# Nanobody variants against a Sebaldella DUF2188 domain-containing protein

Target sequence: MGINQHVILEDEEWQVKGDGNMQATKVFDSQEEAVSYAKEISTYEKSKLIIHDEDGEICKKYDYMKEPQ

Starting nanobody (numbered sequentially along the chain): QVQLVESGGGSVQAGGSLRLSCAASGRTDITVIMAWFRQAPGKERENVAVILVRAGITYYAESVKGRFTISRDNAKNTVYLQMNSLKPEDTAVYYCAAYAVDDSPDSPGKVPLYWGQGTQVTVSS

The predicted pose of the binder on its target:
């Protein structure tokens, strides 16, 4: 079971961060690029992906922790 | 639809090397997560190596760490498994596999959705 991933806008960069990490794993110019990167991680590691909007509010969640059908 | 075709299998003496290739064709979404699995007769299929194509992250089964390397070349639709220091226990049918990334917010965790036909690797003493 992997660490949940966040896509969040901080310091004018779209950042991918694992839960509890202060430092971004990687930064991007757009939310779309960051989400694409983070989806691969959460899909394989079977974790949640939490996406934040420009205001920092959670706008979308992907839950890859559940068993596949 | 995605088709995966493995090649490069064969027979080799223990300590030798082989390089497997997996060519993908069809939808572009296949290029996101690629993996190698293997299955010896009478045993369960096991994951050997994974590459997250966009993230560049790789994962390996403990039994192959330091000996096997998964990679993807400039063609982007082909992944490789470089197998060094082969042992008889590596004898198996090796399968290329691909995961589908689900766009549904409450999607279940994923297993590989697409599989190749397999290529035989035989390592003799």
């Amino acid at each position: 079971m992997g660490i949940n991933q966040h896509v969040i806008l901080e310091d004018e960069e779209w950042q991918v961060k694992g839960d509890g990490n202060m430092q971004a794993t990687k930064v991007f110019d757009s939310q779309e690029e960051a989400v694409s990167y983070a989806k691969e991680i959460s899909t394989y590691e079977k974790s949640k992906l939490i996406i934040h909007d420009e205001d920092g509010e959670i706008c979308k969640k992907y839950d890859y922790m559940k068993e596949p059908q | 639809q995605v088709q995966l075709v493995e090649s490069g299998g064969g027979s080799v003496q223990a300590g030798g090397s082989l390089r497997l290739s997996c060519a993908a064709s069809g939808r572009t979404d296949i290029t996101v997560i690629m993996a190698w699995f293997r299955q010896a007769p009478g045993k369960e299929r096991e994951n050997v190596a994974v590459i997250l194509v966009r993230a560049g992250i790789t994962y390996y089964a403990e039994s192959v760490k330091g000996r096997f390397t998964i990679s993807r070349d400039n063609a982007k639709n082909t992944v490789y498994l470089q197998m060094n220091s082969l042992k008889p226990e590596d004898t198996a049918v090796y399968y290329c596999a691909a995961y589908a990334v689900d766009d549904s917010p409450d999607s279940p965790g994923k297993v590989p959705l697409y599989w190749g036909q397999g290529t035989q690797v035989t390592v003799s003493s």

All structures and outcomes here were computed rather than measured, so every statement about binding is a prediction.

## S107V + G109H

The calculation had no real preference between S107V + G109H and the parent sequence, which stayed in place. Both positions are in the nanobody's CDR3, where Ser107 only grazed target Asp63 and Tyr64, and Gly109 lay lightly against Tyr64 and the loop from Lys66 to Pro68. The variant could not be placed on the target with confidence, so there was no evidence that the larger side chains found anything to hold.

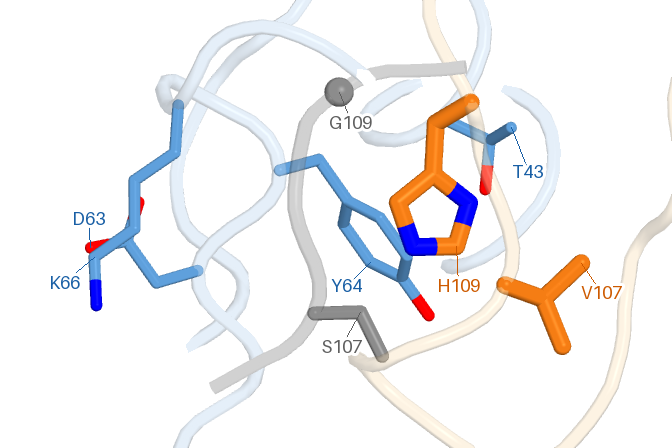
S107V + G109H laid onto the parent's pose near target Thr43, Asp63, Tyr64 and Lys66, with old side chains in gray, new ones in orange and target residues in blue. The close-ups each come from a single predicted structure, whose polar contacts are dashed; the text follows the consensus of the predictions, so the two can differ.

## L113V

L113V was favored by the calculation and became the parent sequence. Leu113 in CDR3 had made no consistent contact, whereas the shorter, β-branched valine packed against target Pro68. Elsewhere, binder Val32 picked up Thr43, while the Tyr59 hydrogen bond to target Glu45 disappeared, as did the packing of Arg54 on Glu40 and of Pro108 on Lys66. Changes that widespread suggest a small reseating of the nanobody, with valine perhaps letting CDR3 settle against the target's C-terminal tail.

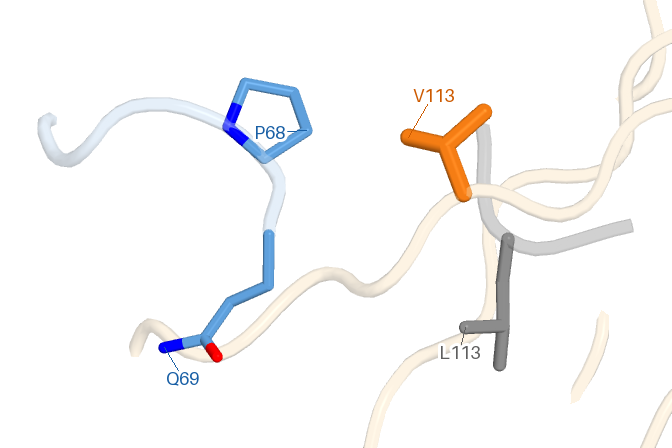
L113V beside target Pro68 and Gln69.

## I57K

On its own, I57K was strongly disfavored, and it was dropped. In this parent, CDR2 residue Ile57 just brushed Tyr37 on the target helix, and the lysine variant had no reliable pose. Placing a charge beside an aromatic surface may have been costly while the surrounding interface was still loose, but so faint a contact does not explain the size of the penalty.

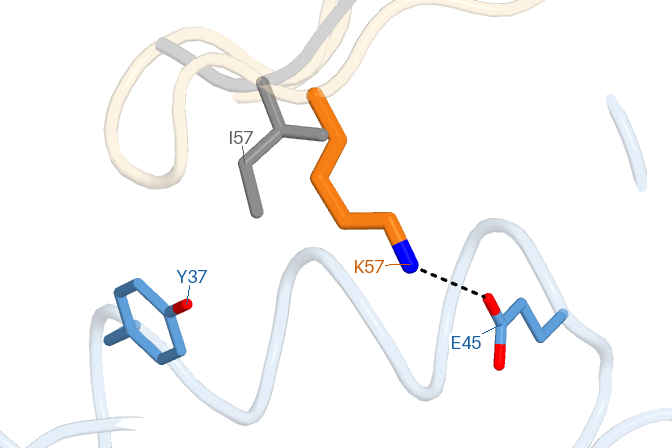
I57K with target Tyr37 and Glu45.

## I33Q + L52Y + P112A

The calculation came down heavily against I33Q + L52Y + P112A. Binder Ile33 in CDR1 had packed on target Thr43 and Tyr44, and Leu52 in CDR2 on Glu40, Ile41 and Tyr44, together covering one face of the helix. Pro112 in CDR3 had no stable contact.

No trustworthy pose emerged for the variant. Glutamine would bring a polar amide into a largely nonpolar patch, and tyrosine might not fit the space leucine filled, though neither effect was tested separately. The parent sequence was kept.

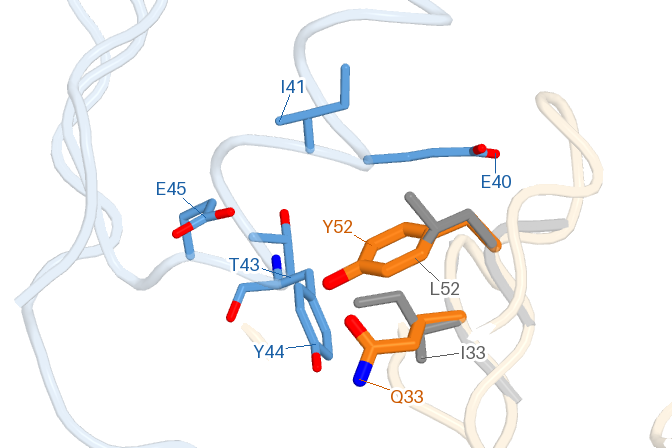
I33Q and L52Y overlaid on the parent's pose, with target Glu40, Ile41, Thr43 and Tyr44.

## A55I + G109R + P112T

A55I + G109R + P112T was also disfavored by a wide margin and was discarded. In the parent, CDR2 residue Ala55 packed on target Tyr37 and hydrogen-bonded to Glu40 through its backbone. Binder Gly109 now formed a backbone-to-backbone hydrogen bond with target Asp63, while Pro112 had no steady partner.

The variant's binding mode was uncertain. Backbone hydrogen bonds require a close approach, so bulky replacements at 55 or 109 could have crowded the target, but the blame cannot be assigned to one mutation.

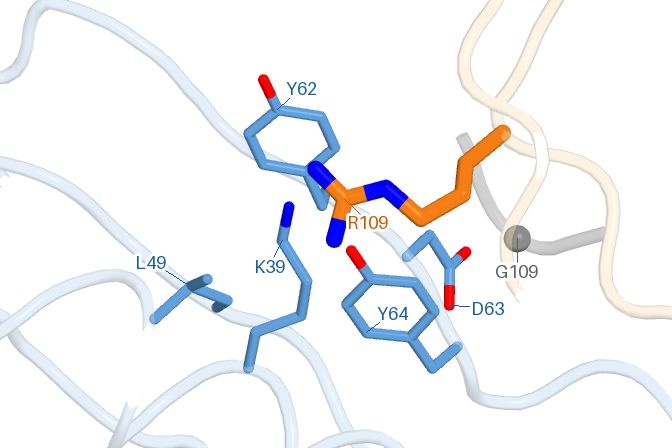
G109R, placed on the parent's pose, near target Lys39, Tyr62, Asp63 and Tyr64.

## A55G

A55G left the design strongly disfavored relative to the parent sequence, which was retained. Glycine can in principle make the same backbone hydrogen bond to target Glu40, but it lacks the methyl group available to pack on Tyr37 and makes the loop more flexible. Either change could explain why no dependable pose was found. Alanine seems to suit this spot by offering a little nonpolar surface and some backbone restraint.

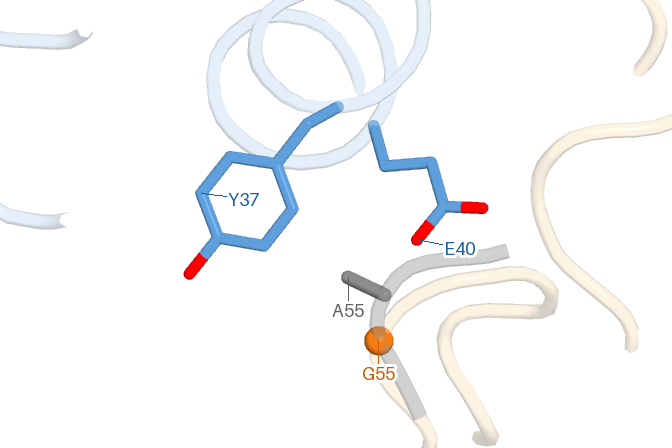
A55G next to target Tyr37 and Glu40.

## V32P

The calculation disfavored V32P, and valine stayed. This CDR1 side chain had rested against Lys39, Glu40 and Thr43 on the target helix, whereas the proline variant was not confidently docked. Proline is also small and nonpolar, but it removes the backbone NH and restricts the loop's shape, which may have spoiled the fit.

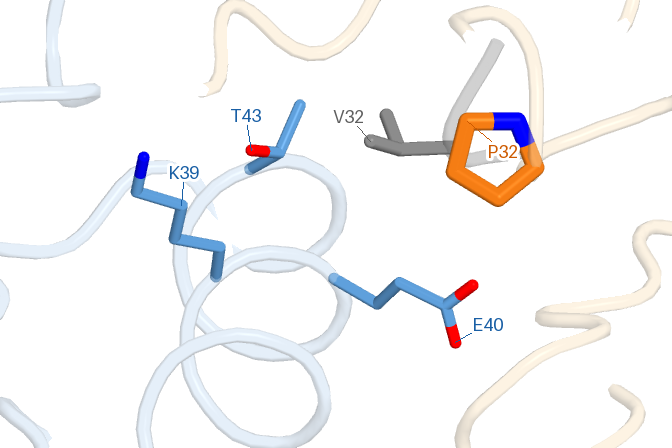
V32P with target Lys39, Glu40 and Thr43.

## V32K

With V32K the calculation's verdict was strongly unfavorable, so the parent sequence again stood. Valine's packing on target Lys39, Glu40 and Thr43 gave way to an uncertain pose. A lysine might seem a natural partner for Glu40, but it would also sit near the positive charge of Lys39. Taken with the proline result, this suggests a site suited to a compact nonpolar side chain on an ordinary backbone.

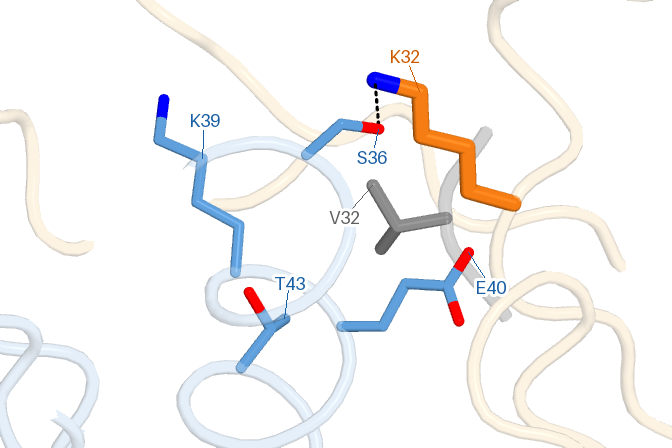
V32K among target Ser36, Lys39, Glu40 and Thr43.

## I33F

I33F was favored, making it the new parent sequence. Phenylalanine packed on the same target residues as isoleucine had, Thr43 and Tyr44, but its broad ring probably covered them more fully. The effects extended beyond CDR1: binder Arg54 left Ser36 and gained packing and a salt bridge with Glu40, and binder Asp103 began packing on Tyr64. A better fit at this one position may have steadied the other loops.

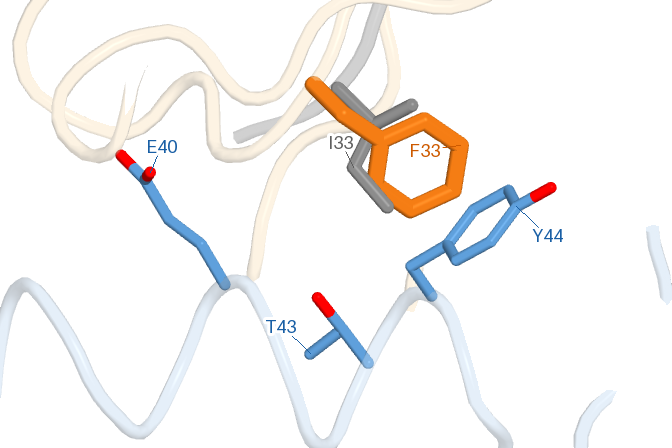
I33F beside target Glu40, Thr43 and Tyr44.

## R54F + P112T

The calculation favored R54F + P112T, and both mutations were carried forward. Arg54 in CDR2 had packed on target Glu40 and formed a salt bridge with it. Phe54 gave those up but kept the backbone hydrogen bond, and packed against Phe28 on a target strand and Glu33, Ser36 and Tyr37 on the helix. Thr112 only skimmed Gln69, where proline had made no lasting contact.

Binder Val32, Ile57 and Tyr99 also gained packing on target Lys39, Tyr37 and Pro68, respectively, while Leu52 lost Ile41. The contacts point to Phe54 as the likelier contributor, since burying a ring in an aromatic patch can outweigh an exposed salt bridge, but it was not tested alone.

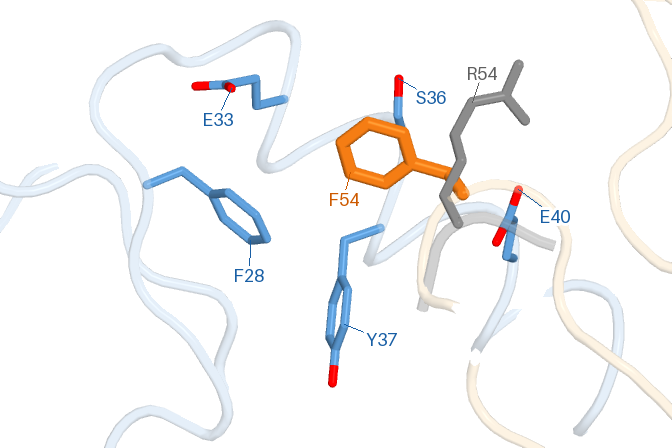
R54F with target Phe28, Glu33, Ser36, Tyr37 and Glu40.

## V32E + L52H

V32E + L52H was heavily disfavored by the calculation and was not kept. Binder Val32 had packed on target Lys39, Glu40 and Thr43, and Leu52 on Glu40 and Tyr44. With both replaced by polar residues, the complex could not be modelled reliably. Glutamate would put a negative charge beside target Glu40, and histidine would be harder to bury than leucine. Either could have hurt, consistent with the other substitutions tried at these positions.

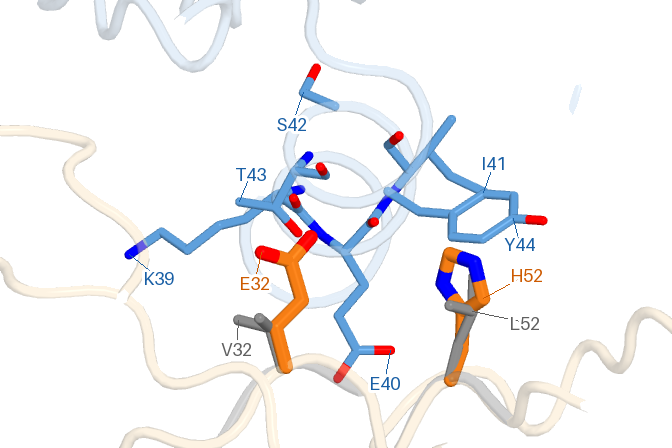
V32E + L52H superimposed on the parent's pose, near target Lys39, Glu40, Thr43 and Tyr44.

## D103E

D103E was neither favored nor disfavored, so aspartate remained. Both versions of this CDR3 residue formed a salt bridge with target Lys39. The flexible lysine could presumably accommodate the extra methylene, leaving little to gain or lose as long as the negative charge was preserved.

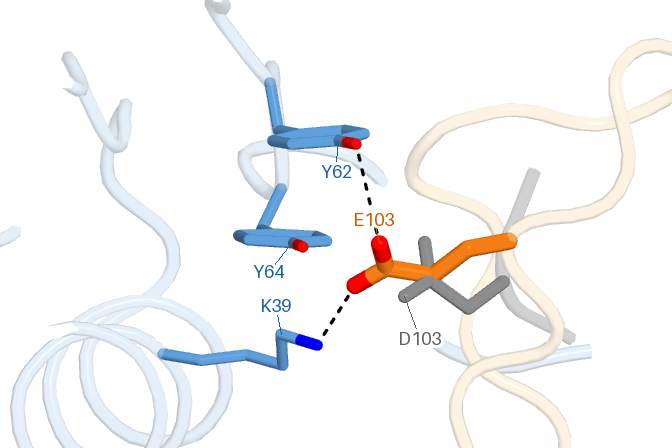
D103E near target Lys39, Tyr62 and Tyr64.

## K110E

Reversing a CDR3 charge with K110E made essentially no difference to the calculation, and the parent sequence was unchanged. Lys110 had only fleeting contact with target Gln69, and Glu110 had equally slight contact with Lys66, without forming a salt bridge. Charge probably counted for little at this exposed edge.

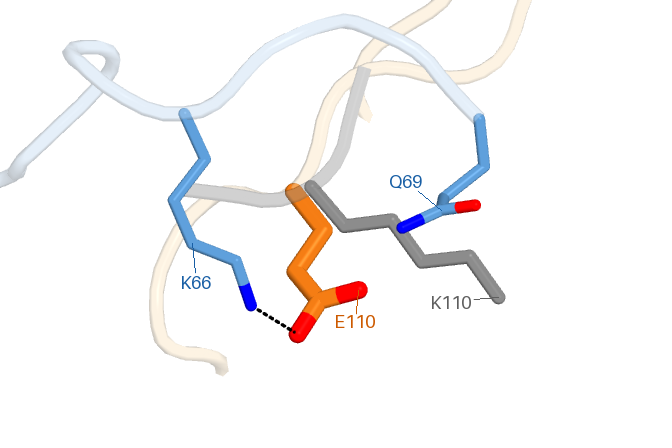
K110E with target Lys66 and Gln69.

## S104N

The calculation was indifferent to S104N, which was not adopted. Neither serine nor asparagine made steady contact with the target from this CDR3 position, so exchanging one small polar residue for another had little to act on.

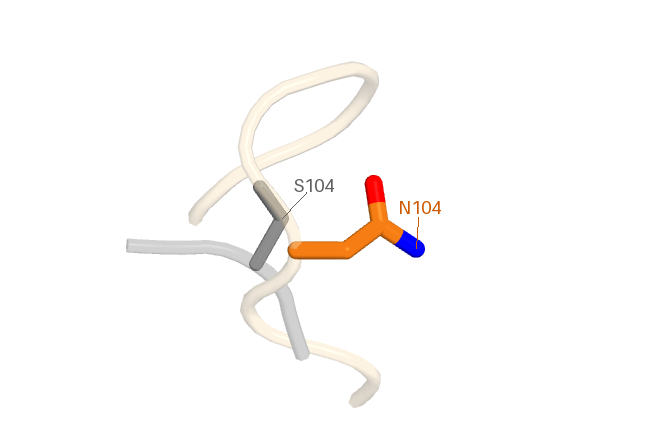
S104N, with no target residue close enough to be drawn.

## I57K + P108S + K110P

I57K + P108S + K110P was favored by the calculation and became the parent sequence. In CDR3, Pro108 had lacked a steady contact, whereas Ser108 packed on target Tyr62 and hydrogen-bonded to the backbone of Asp63. Pro110 packed on Gln69, which lysine had hardly reached, and may also have stiffened the loop. In CDR2, Lys57 lost isoleucine's packing on Tyr37 and found no new partner.

I57K had been strongly disfavored alone in an earlier parent, so its presence here does not show that it helped. The CDR3 changes may have offset its cost, or the intervening mutations, including Phe33 and Phe54, may have made position 57 less important.

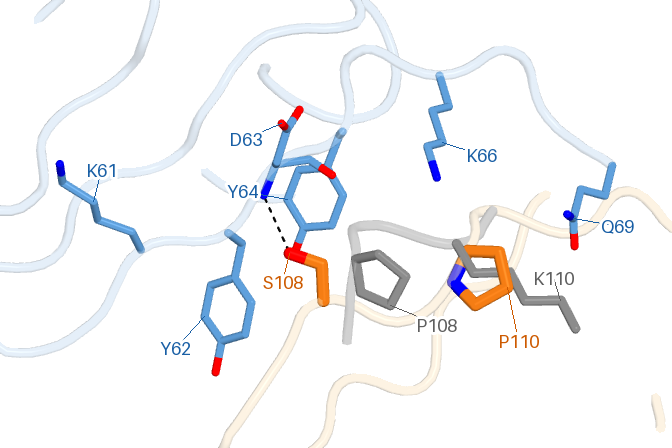
P108S and K110P near target Tyr62, Asp63, Tyr64 and Gln69.

## F33I + S108P + V113L

Restoring three starting residues with F33I + S108P + V113L was strongly disfavored, and the parent sequence was kept. Binder Ile33 still packed on target Thr43 and Tyr44. Pro108 still touched Tyr62 but, having neither a hydroxyl nor a backbone NH, lost the hydrogen bond to Asp63. Leu113 kept the backbone hydrogen bond with Gln69 and packed on Pro68, while binder Asp103 lost its packing on Tyr64.

With so much retained, the contacts only partly explain the large drop. It agrees with the separate gains from I33F and L113V, and suggests that the quality of the fit mattered as well as which residues touched.

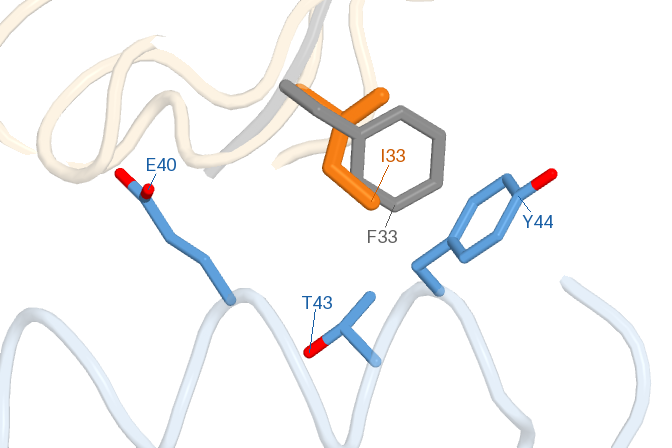
F33I with target Glu40, Thr43 and Tyr44.

## The resulting design

The best design carried I33F + R54F + I57K + P108S + K110P + P112T + L113V. The calculation strongly favored it over the starting nanobody and modelled its interface with confidence.

Final sequence: QVQLVESGGGSVQAGGSLRLSCAASGRTDITVFMAWFRQAPGKERENVAVILVFAGKTYYAESVKGRFTISRDNAKNTVYLQMNSLKPEDTAVYYCAAYAVDDSPDSSGPVTVYWGQGTQVTVSS

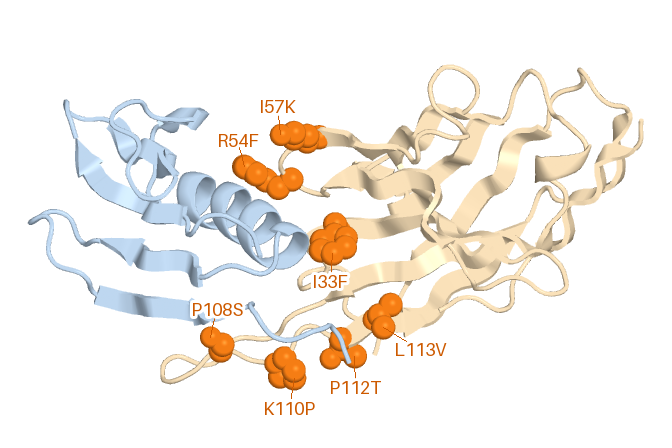
The final complex, with the target in pale blue, the nanobody in pale orange and side chains that differ from the start as orange spheres.

## What this target wants from a binder

The predictions favor nonpolar coverage of the target helix by CDR1 and CDR2. That means a compact valine at binder position 32, an aromatic ring at 33 against Thr43 and Tyr44, and Val50, Leu52 and Tyr59 around Tyr44. Phenylalanine at 54 fits the patch by Phe28 and Tyr37, with a small alanine beside it at 55. Target Glu40 is held by backbone hydrogen bonds from binder residues 53 to 55, so that loop's shape is worth preserving.

In CDR3, the favored design has an acid at 103 for target Lys39 and a small hydrogen-bond donor at 108 for the Asp63 backbone. Tyr99, Pro110 and Val111 pack on the tail at Pro68 and Gln69, and the backbones of Val111 and Val113 bond to Gln69. Valine is preferred over leucine at 113.

The predictions argue against charge or proline at 32 and glycine at 55. Polar replacements at 33 and 52 and bulky ones at 55 and 109 look risky, although they were only tested in combinations, and lysine at 57 appears to depend on context. Polar swaps at 104 and charge reversal at 110 offered no predicted benefit.